A loop tryptophan is the most distinctive residue of this site, a large aromatic ring among mostly polar and charged neighbours. It belongs to the target, an AbrB/MazE/SpoVT family DNA-binding domain-containing protein from Euryarchaeota.

Target sequence: MEKQLKVRKNSTVEDGAVRLSTKLLEELGISAGDMIEVVNSHISKKMRVEELDWMSKKEIELNENEIKNLETKEKAYLTIRL

The starting binder, an antibody Fv: VH: QVQLKESGPGLVAPSQSLSITCTVSGFSLSSYSINWVRQPPGKGLEWLGMIYSSGSTNYNSALKSRLSISKDNSKSQVFLKMNSLHTDDTARYYCARYDADGELYWGQGTTLTVSS VL: DIQMTQSPASLSASVGETVTITCRASGNIEDYLAWYQQKQGKSPQLLVYYASKLADGVPSRFSGSGSGTQYSLKINSLQPEDFGSYYCQHLDYKSRTFGGGTKLEIK

Modelled complex:
């Protein structure tokens, strides 16, 4: 199962993690702490899920380091695979 | 429908302890976080703390030594406990579910009066 | 915890005026800021989230702006129903601090 989400930079997200809304986590049947695959073009990385109740379910948050590692940028789209 | 309802003792003496219960319906506490907020009469809003779906908690640093938040997912209840009450703790107490994309659900609140 | 300094504490204005309320954070809050309106005797109502996104059903005369440590709520063409109190709140993973509030009185 795949979802496309818009990148938002957030320095409080830990390295190796992505932040997703609790509403999206419920819809996908996953929990904080789970590992998911995050994909940009041909780059793929397994990343830990952080939760936040107060964020858009259409967005994915990452810190600056992970944005660089996935060769993406704010407002671009990433794919998550379960 | 998402609903939150607070219930508490109403009146408590100074130095005693408080327990307020937030009962939720229309959603699972295993999937959502609950925030606690209070408002003294005629004063502003004060965030007290929260409990995540995982059971992890965060507290307002100024109150952390006196607060405890816990929950029972099977009963759909979240508990706010506060020790060493003083008259400044007199307020309306709310539980709230903050949500993605700007949705916000508040309980009606319950009033606590701390008086000798 | 991040401290939120909200100003002014009270404000009087006439119908049709434009007013601005500000919140300053003690550190960068990454646009994790909400604005609320509270009518007397009622629970707070969300106006703005993510610093600048208008909540559903909120009139377009309300707008939020800012970044980093400095944020503002603007009310264009003030209406009589805008009377009440306004609060900002930082909404982060660890802490969720309210500003001190602004009481808006309509002349």
């Amino acid at each position: 199962m795949e979802k496309q989400l818009k990148v938002r930079k957030n320095s409080t997200v830990e390295d190796g993690a992505v932040r997703l809304s609790t509403k999206l986590l419920e819809e996908l049947g996953i929990s904080a702490g789970d590992m998911i695959e995050v994909v940009n073009s041909h780059i793929s990385k397994k990343m830990r899920v952080e939760e936040l109740d107060w964020m858009s379910k259409k967005e994915i948050e990452l810190n600056e380091n992970e944005i660089k590692n996935l060769e993406t940028k704010e407002k671009a789209y990433l794919t998550i695979r379960l | 429908q998402v609903q939150l309802k607070e219930s508490g003792p109403g009146l408590v003496a100074p130095s005693q302890s408080l327990s307020i219960t937030c009962t939720v319906s229309g959603f699972s506490l295993s999937s959502y976080s609950i925030n606690w907020v209070r408002q003294p009469p005629g004063k502003g809003l004060e965030w007290l703390g929260m409990i995540y779906s995982s059971g992890s908690t965060n507290y307002n640093s100024a109150l952390k030594s006196r607060l405890s938040i816990s929950k029972d997912n099977s009963k759909s209840q979240v508990f706010l406990k506060m020790n060493s009450l003083h008259t400044d703790d007199t307020a309306r107490y709310y539980c709230a579910r903050y949500d993605a994309d700007g949705e916000l659900y508040w309980g009606q609140g319950t009033t606590l009066t701390v008086s000798s | 915890d991040i401290q939120m300094t909200q100003s002014p504490a009270s404000l009087s204005a006439s119908v049709g005026e434009t007013v601005t309320i500000t919140c300053r954070a003690s550190g960068n809050i990454e646009d994790y800021l909400a604005w609320y309106q509270q009518k007397q005797g009622k629970s707070p109502q969300l106006l703005v989230y993510y610093a600048s996104k208008l909540a559903d059903g909120v009139p377009s005369r309300f707008s939020g702006s800012g970044s980093g440590t400095q944020y503002s709520l603007k009310i264009n063409s003030l209406q009589p129903e805008d009377f009440g109190s306004y609060y900002c709140q930082h909404l982060d993973y660890k802490s969720r601090t309210f500003g001190g509030g602004t009481k808006l009185e309509i002349k």

H: and L: mark the binder's heavy and light chains, while target residues, such as that tryptophan, Trp54, have no prefix. Numbering is sequential along each chain. Every structure and binding change here is computed rather than measured. Each trial makes swaps in the incumbent, the best design so far, and they carry forward only where stated.

## Trial 1

Q: Does the L:Leu91→Ile variant retain, exceed or fall short of the incumbent's binding?

A: It is predicted to fall far short. L:Leu91 in CDR-L3 rests against Trp54, and the variant cannot be placed reliably. Isoleucine is equally hydrophobic but branches nearer the backbone, so shape may matter here.

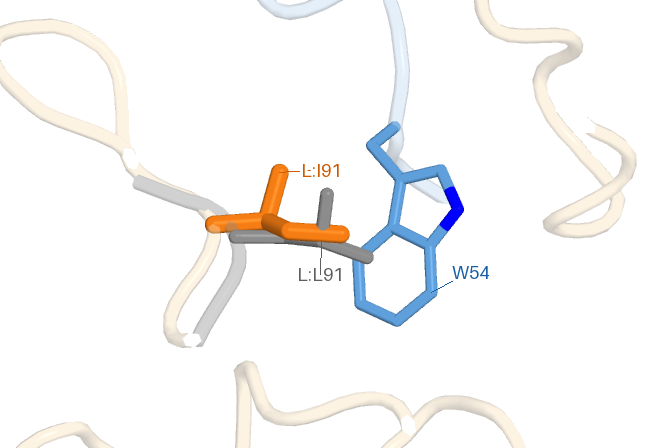
L:Leu91→Ile beside Trp54, with the old side chain gray, the new one orange and the target blue. Throughout, dashed lines are the polar contacts of just the one model drawn; the text counts only contacts that most of the models share.

## Trial 2

Q: Is the binder worse after H:Ser31→Glu, H:Tyr32→Phe and L:Tyr93→Phe?

A: Yes, predicted binding is far worse, with no dependable pose. Both original heavy-chain residues touch Glu26, and H:Tyr32 hydrogen-bonds to it. Removing that hydroxyl while adding a negative charge nearby is a plausible cause, though no swap is isolated.

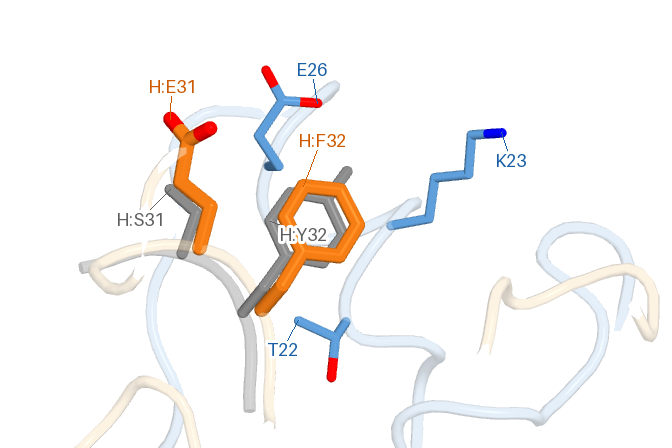
H:Tyr32→Phe and H:Ser31→Glu with Thr22, Lys23 and Glu26.

## Trial 3

Q: How do L:Asp31→Glu, L:Tyr49→Glu and L:Tyr93→Trp alter recognition of the target?

A: Modelled recognition worsens greatly, and the pose becomes uncertain. L:Asp31 and L:Tyr93 only graze the target, whereas framework residue L:Tyr49 lies against Trp54. Trading that ring for a charge may be costly, as may the added bulk in CDR-L3.

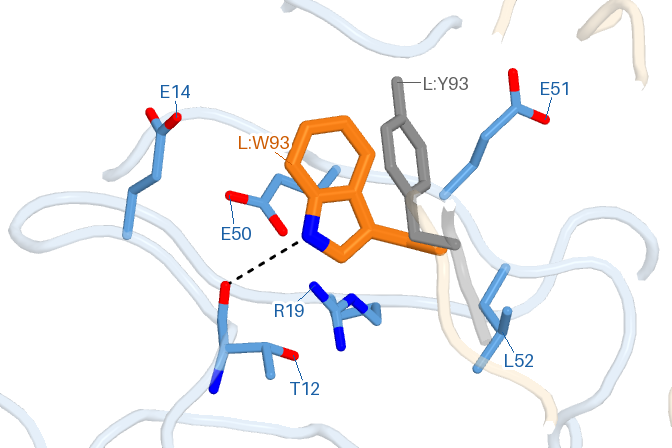
L:Tyr93→Trp near Arg19, Glu51 and Leu52.

## Trial 4

Q: With H:Tyr98→Asp, L:Tyr49→Trp and L:Leu91→Val, does binding match, exceed or trail the incumbent's?

A: It trails far behind in the prediction, without a trustworthy pose. All three original residues border Trp54, H:Tyr98 only loosely. Together the swaps probably disrupt the ring's surroundings, and the new aspartate may repel Asp53.

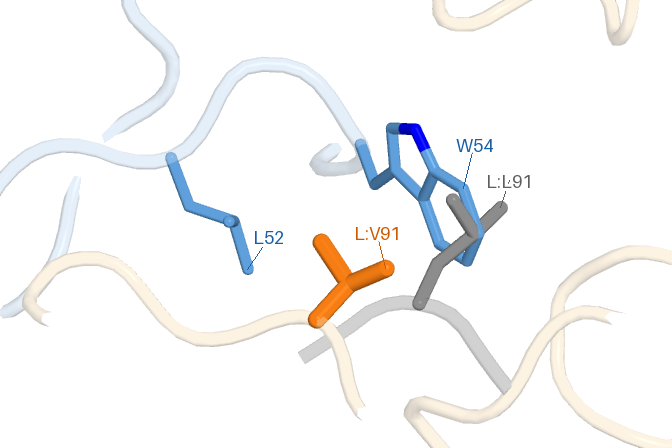
L:Leu91→Val with Leu52 and Trp54.

## Trial 5

Q: Does H:Asn35→Arg make a worse binder than the incumbent?

A: Yes, it is expected to bind far worse. H:Asn35 in CDR-H1 just brushes Asp53. Arginine offers a complementary charge but may be too long for the space; no reliable structure emerges to confirm this.

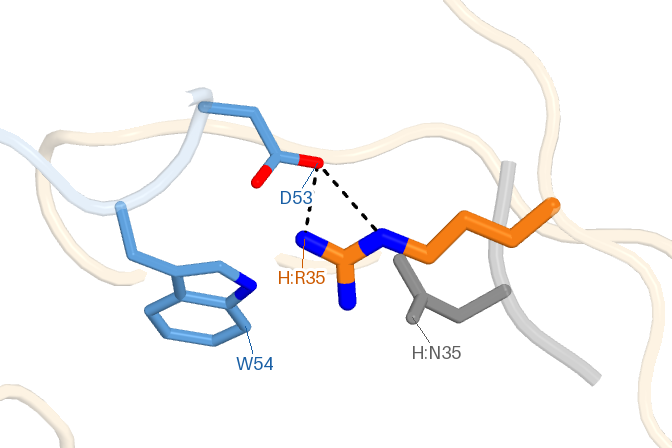
H:Asn35→Arg near Asp53 and Trp54.

## Trial 6

Q: What does H:Asp99→Phe do to recognition?

A: Predicted recognition worsens. This CDR-H3 position exchanges a salt bridge with Lys23 for packing against Trp54, and neighbouring H:Ala100 loses its backbone hydrogen bond to Asp53. The new packing apparently cannot repay those losses.

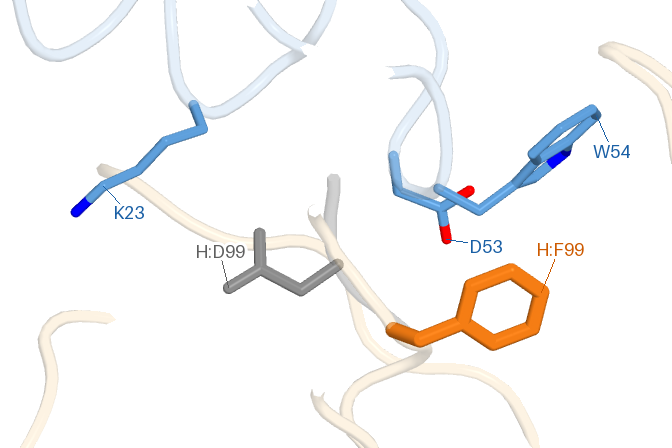
H:Asp99→Phe with Lys23, Asp53 and Trp54.

## Trial 7

Q: Do H:Ser54→Thr, H:Tyr98→Gly and L:Tyr50→Phe preserve, raise or lower binding?

A: They lower computed binding. H:Thr54 reaches Ala32, while L:Phe50 still touches Arg8 but lacks the hydroxyl that bonded to the Ser56 backbone. Some contacts with Glu26, Asp53 and Asn10 also disappear. Glycine may loosen CDR-H3, but the swaps' effects cannot be separated.

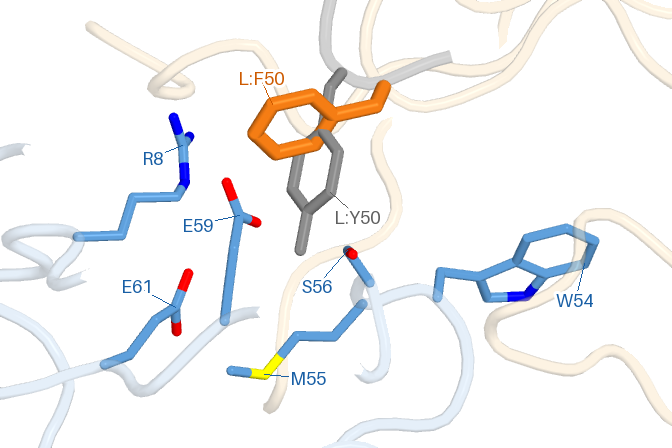
L:Tyr50→Phe near Arg8, Ser56 and Glu59.

## Trial 8

Q: Is binding weaker after H:Ser31→Thr, H:Tyr98→Phe and L:Tyr50→Arg?

A: No, it is predicted to be about the same. H:Thr31 keeps the Glu26 contact, and H:Phe98 settles against Trp54. L:Arg50 forms a salt bridge with Glu59 but sits near positive Arg8, while L:Tyr32 loses hold of Asn10. Gains and losses seem to cancel.

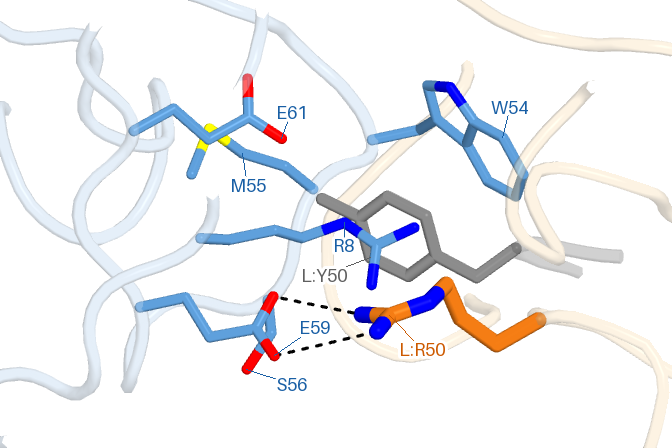
L:Tyr50→Arg with Arg8, Ser56 and Glu59.

## Trial 9

Q: How does H:Tyr98→Val alter recognition?

A: Modelled recognition is essentially unchanged. Valine packs against Trp54, which tyrosine only skims, and H:Ser33 gains a hydrogen bond to Asp53. These contacts bring no clear benefit, but an aromatic ring appears optional here.

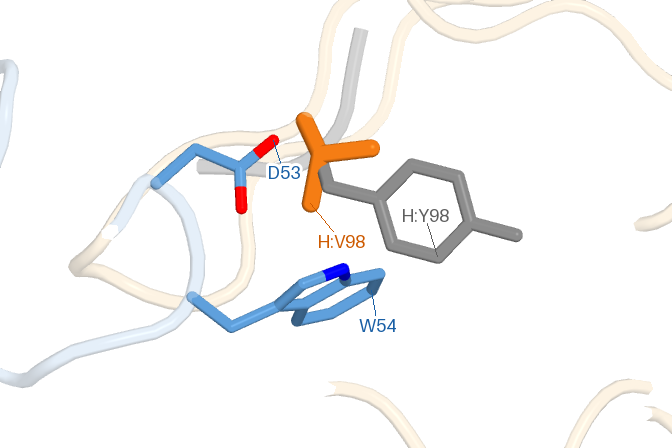
H:Tyr98→Val beside Asp53 and Trp54.

## Trial 10

Q: Does a variant with H:Tyr52→Leu, H:Ala100→Ser and H:Gly102→Phe retain, exceed or fall short of the incumbent's binding?

A: It exceeds it in the prediction and becomes the incumbent. Where glycine makes no lasting contact, H:Phe102 covers Trp54, Met55 and Ser56. H:Ser100 gives up alanine's Met55 packing, keeps the backbone bond to Asp53, and adds hydrogen bonds to Asp53 and Lys23. H:Asp101 gains a backbone bond to Met55.

Meanwhile H:Leu52 touches Glu51 more lightly than tyrosine, and L:Tyr50 loses its Ser56 bond. A closer CDR-H3 fit probably outweighs these losses, though the credit belongs to the set.

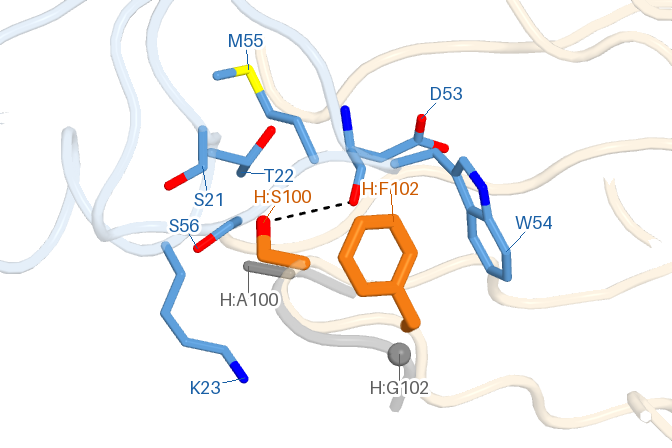
H:Ala100→Ser and H:Gly102→Phe with Lys23 and the loop from Asp53 to Ser56.

## Trial 11

Q: Is the binder worse after H:Ser100→Asp, L:Tyr32→Phe and L:Tyr93→Val?

A: No, expected binding is about the same. H:Asp100 gains a salt bridge with Lys23, and L:Val93 touches Leu52 as well as Arg19. Possibly offsetting this, the side-chain hydrogen bonds from H:Ser100 and H:Asn35 to Asp53 vanish, as do those from L:Tyr32 to Arg8, Lys9 and Glu61.

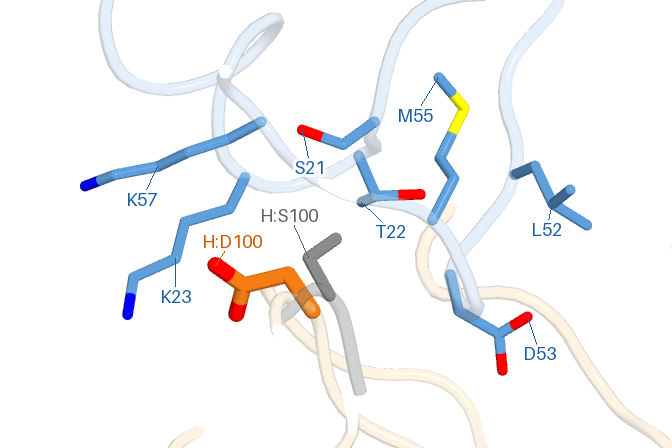
H:Ser100→Asp near Lys23, Asp53 and Met55.

## Trial 12

Q: How do L:Asp31→Gly and L:Tyr32→Leu affect recognition?

A: Computed recognition stays about level. In CDR-L1, glycine drops a marginal Arg8 contact, while leucine loses tyrosine's hydrogen bonds and only grazes Arg8 and Asn10. Those bonds may be worth little overall, since polar groups can also bond to water.

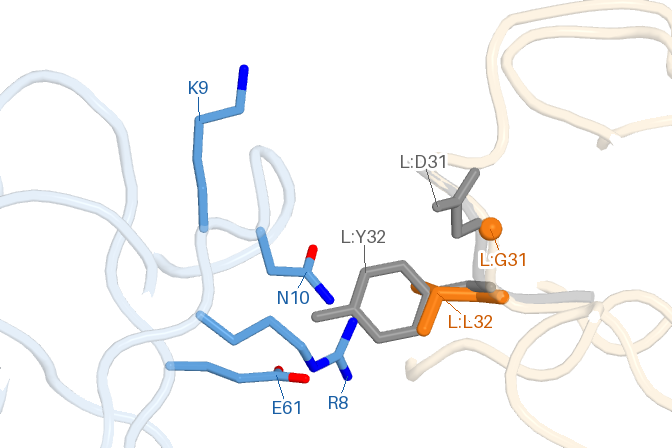
L:Tyr32→Leu and L:Asp31→Gly with Arg8, Lys9, Asn10 and Glu61.

## Trial 13

Q: With H:Glu103→Arg and L:Tyr32→His, does binding match, exceed or trail the incumbent's?

A: Predicted binding far exceeds it, and both swaps carry forward. L:His32 hydrogen-bonds to Asn10 and Glu61, giving up tyrosine's bonds to Arg8 and Lys9, and L:Glu30 now packs against Asn10 and Ser11. The smaller polar ring may seat CDR-L1 better.

H:Arg103, like the incumbent's glutamate, scarcely reaches Trp54, though reversing a charge could act at a distance. Lys23 loses its salt bridge with H:Asp99 and a bond to H:Ser100. The contacts do not fully explain so large a gain, and neither swap is tested alone.

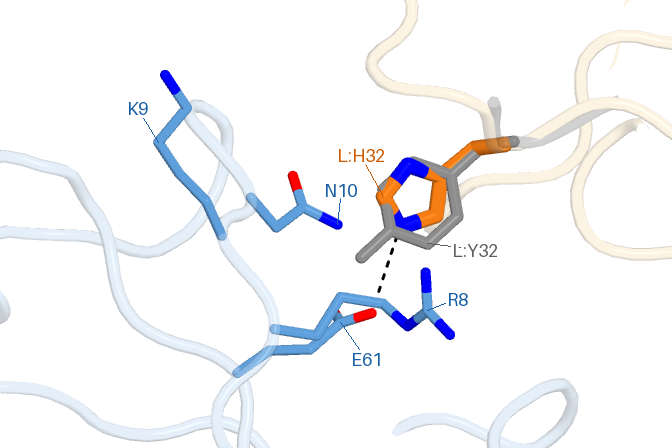
L:Tyr32→His among Arg8, Lys9, Asn10 and Glu61.

## Trial 14

Q: Does L:Tyr93→Leu make a worse binder than the incumbent?

A: No, it is predicted to bind better and becomes the incumbent. Leucine lies against Arg19 and Leu52 just as tyrosine does, but neighbouring L:Asp92 gains packing and a hydrogen bond with Thr12. The smaller side chain may let CDR-L3 settle closer.

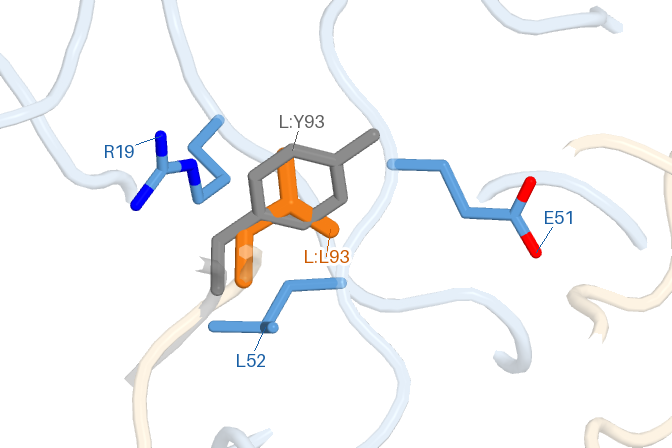
L:Tyr93→Leu with Arg19, Glu51 and Leu52.

## Trial 15

Q: How do H:Tyr98→Arg and L:Glu30→Arg alter recognition?

A: Modelled recognition worsens sharply, leaving no credible pose. In the incumbent, H:Tyr98 rests against Trp54, and L:Glu30 hydrogen-bonds to the side chain and backbone of Ser11. Burying a charge by the tryptophan, replacing a hydrogen-bond acceptor with a donor, or both could be responsible.

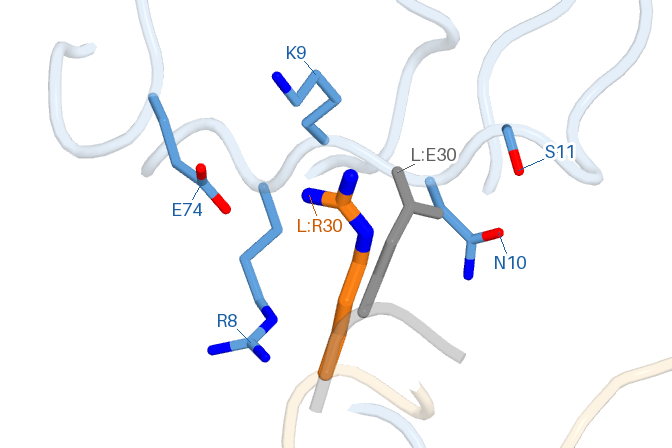
L:Glu30→Arg near Lys9, Asn10 and Ser11.

## What the predictions favor

The best design overall comes from trial 14: VH: QVQLKESGPGLVAPSQSLSITCTVSGFSLSSYSINWVRQPPGKGLEWLGMILSSGSTNYNSALKSRLSISKDNSKSQVFLKMNSLHTDDTARYYCARYDSDFRLYWGQGTTLTVSS VL: DIQMTQSPASLSASVGETVTITCRASGNIEDHLAWYQQKQGKSPQLLVYYASKLADGVPSRFSGSGSGTQYSLKINSLQPEDFGSYYCQHLDLKSRTFGGGTKLEIK

It carries H:Tyr52→Leu, H:Ala100→Ser, H:Gly102→Phe, H:Glu103→Arg, L:Tyr32→His and L:Tyr93→Leu. Its interface is confidently modelled, and its predicted binding is far better than the starting design's.

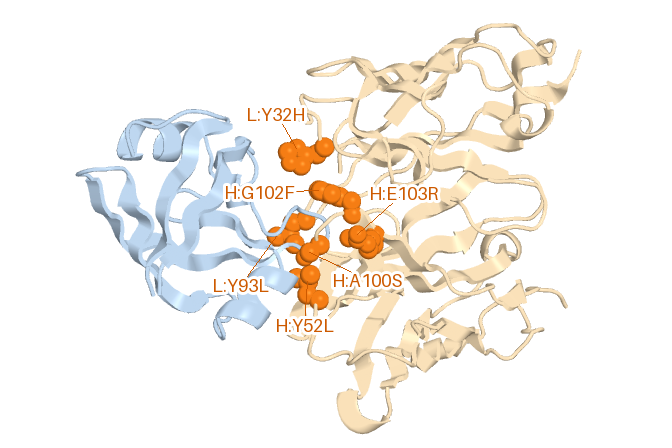
The final complex, with the target pale blue, the binder pale orange and the changed side chains as orange spheres.

The predictions favor a hydrophobic surround for Trp54, supplied by H:Tyr98, H:Phe102, L:Leu46 and L:Leu91. Polar contacts secure the rest of that loop: H:Ser100 and H:Asp101 bond to its backbone, while H:Ser33, H:Asn35 and positive L:Arg96 meet Asp53. Small hydroxyl side chains also suit the other acids, with H:Ser31 at Glu26 and H:Ser53 and H:Ser54 at Glu51.

Along Asn10, Ser11 and Thr12, the favored partners are hydrogen-bonding ones: L:Glu30, compact L:His32 and L:Asp92, which also pairs with Arg19. Against Arg19 and Leu52, L:Leu93 is preferred to tyrosine.

The predictions argue against isoleucine in place of L:Leu91, arginine in place of H:Asn35 and phenylalanine in place of H:Asp99. Less certainly, because the swaps come in groups, they discourage charges replacing H:Tyr98 or L:Tyr49, an acid facing Glu26, and reversing the charge of L:Glu30.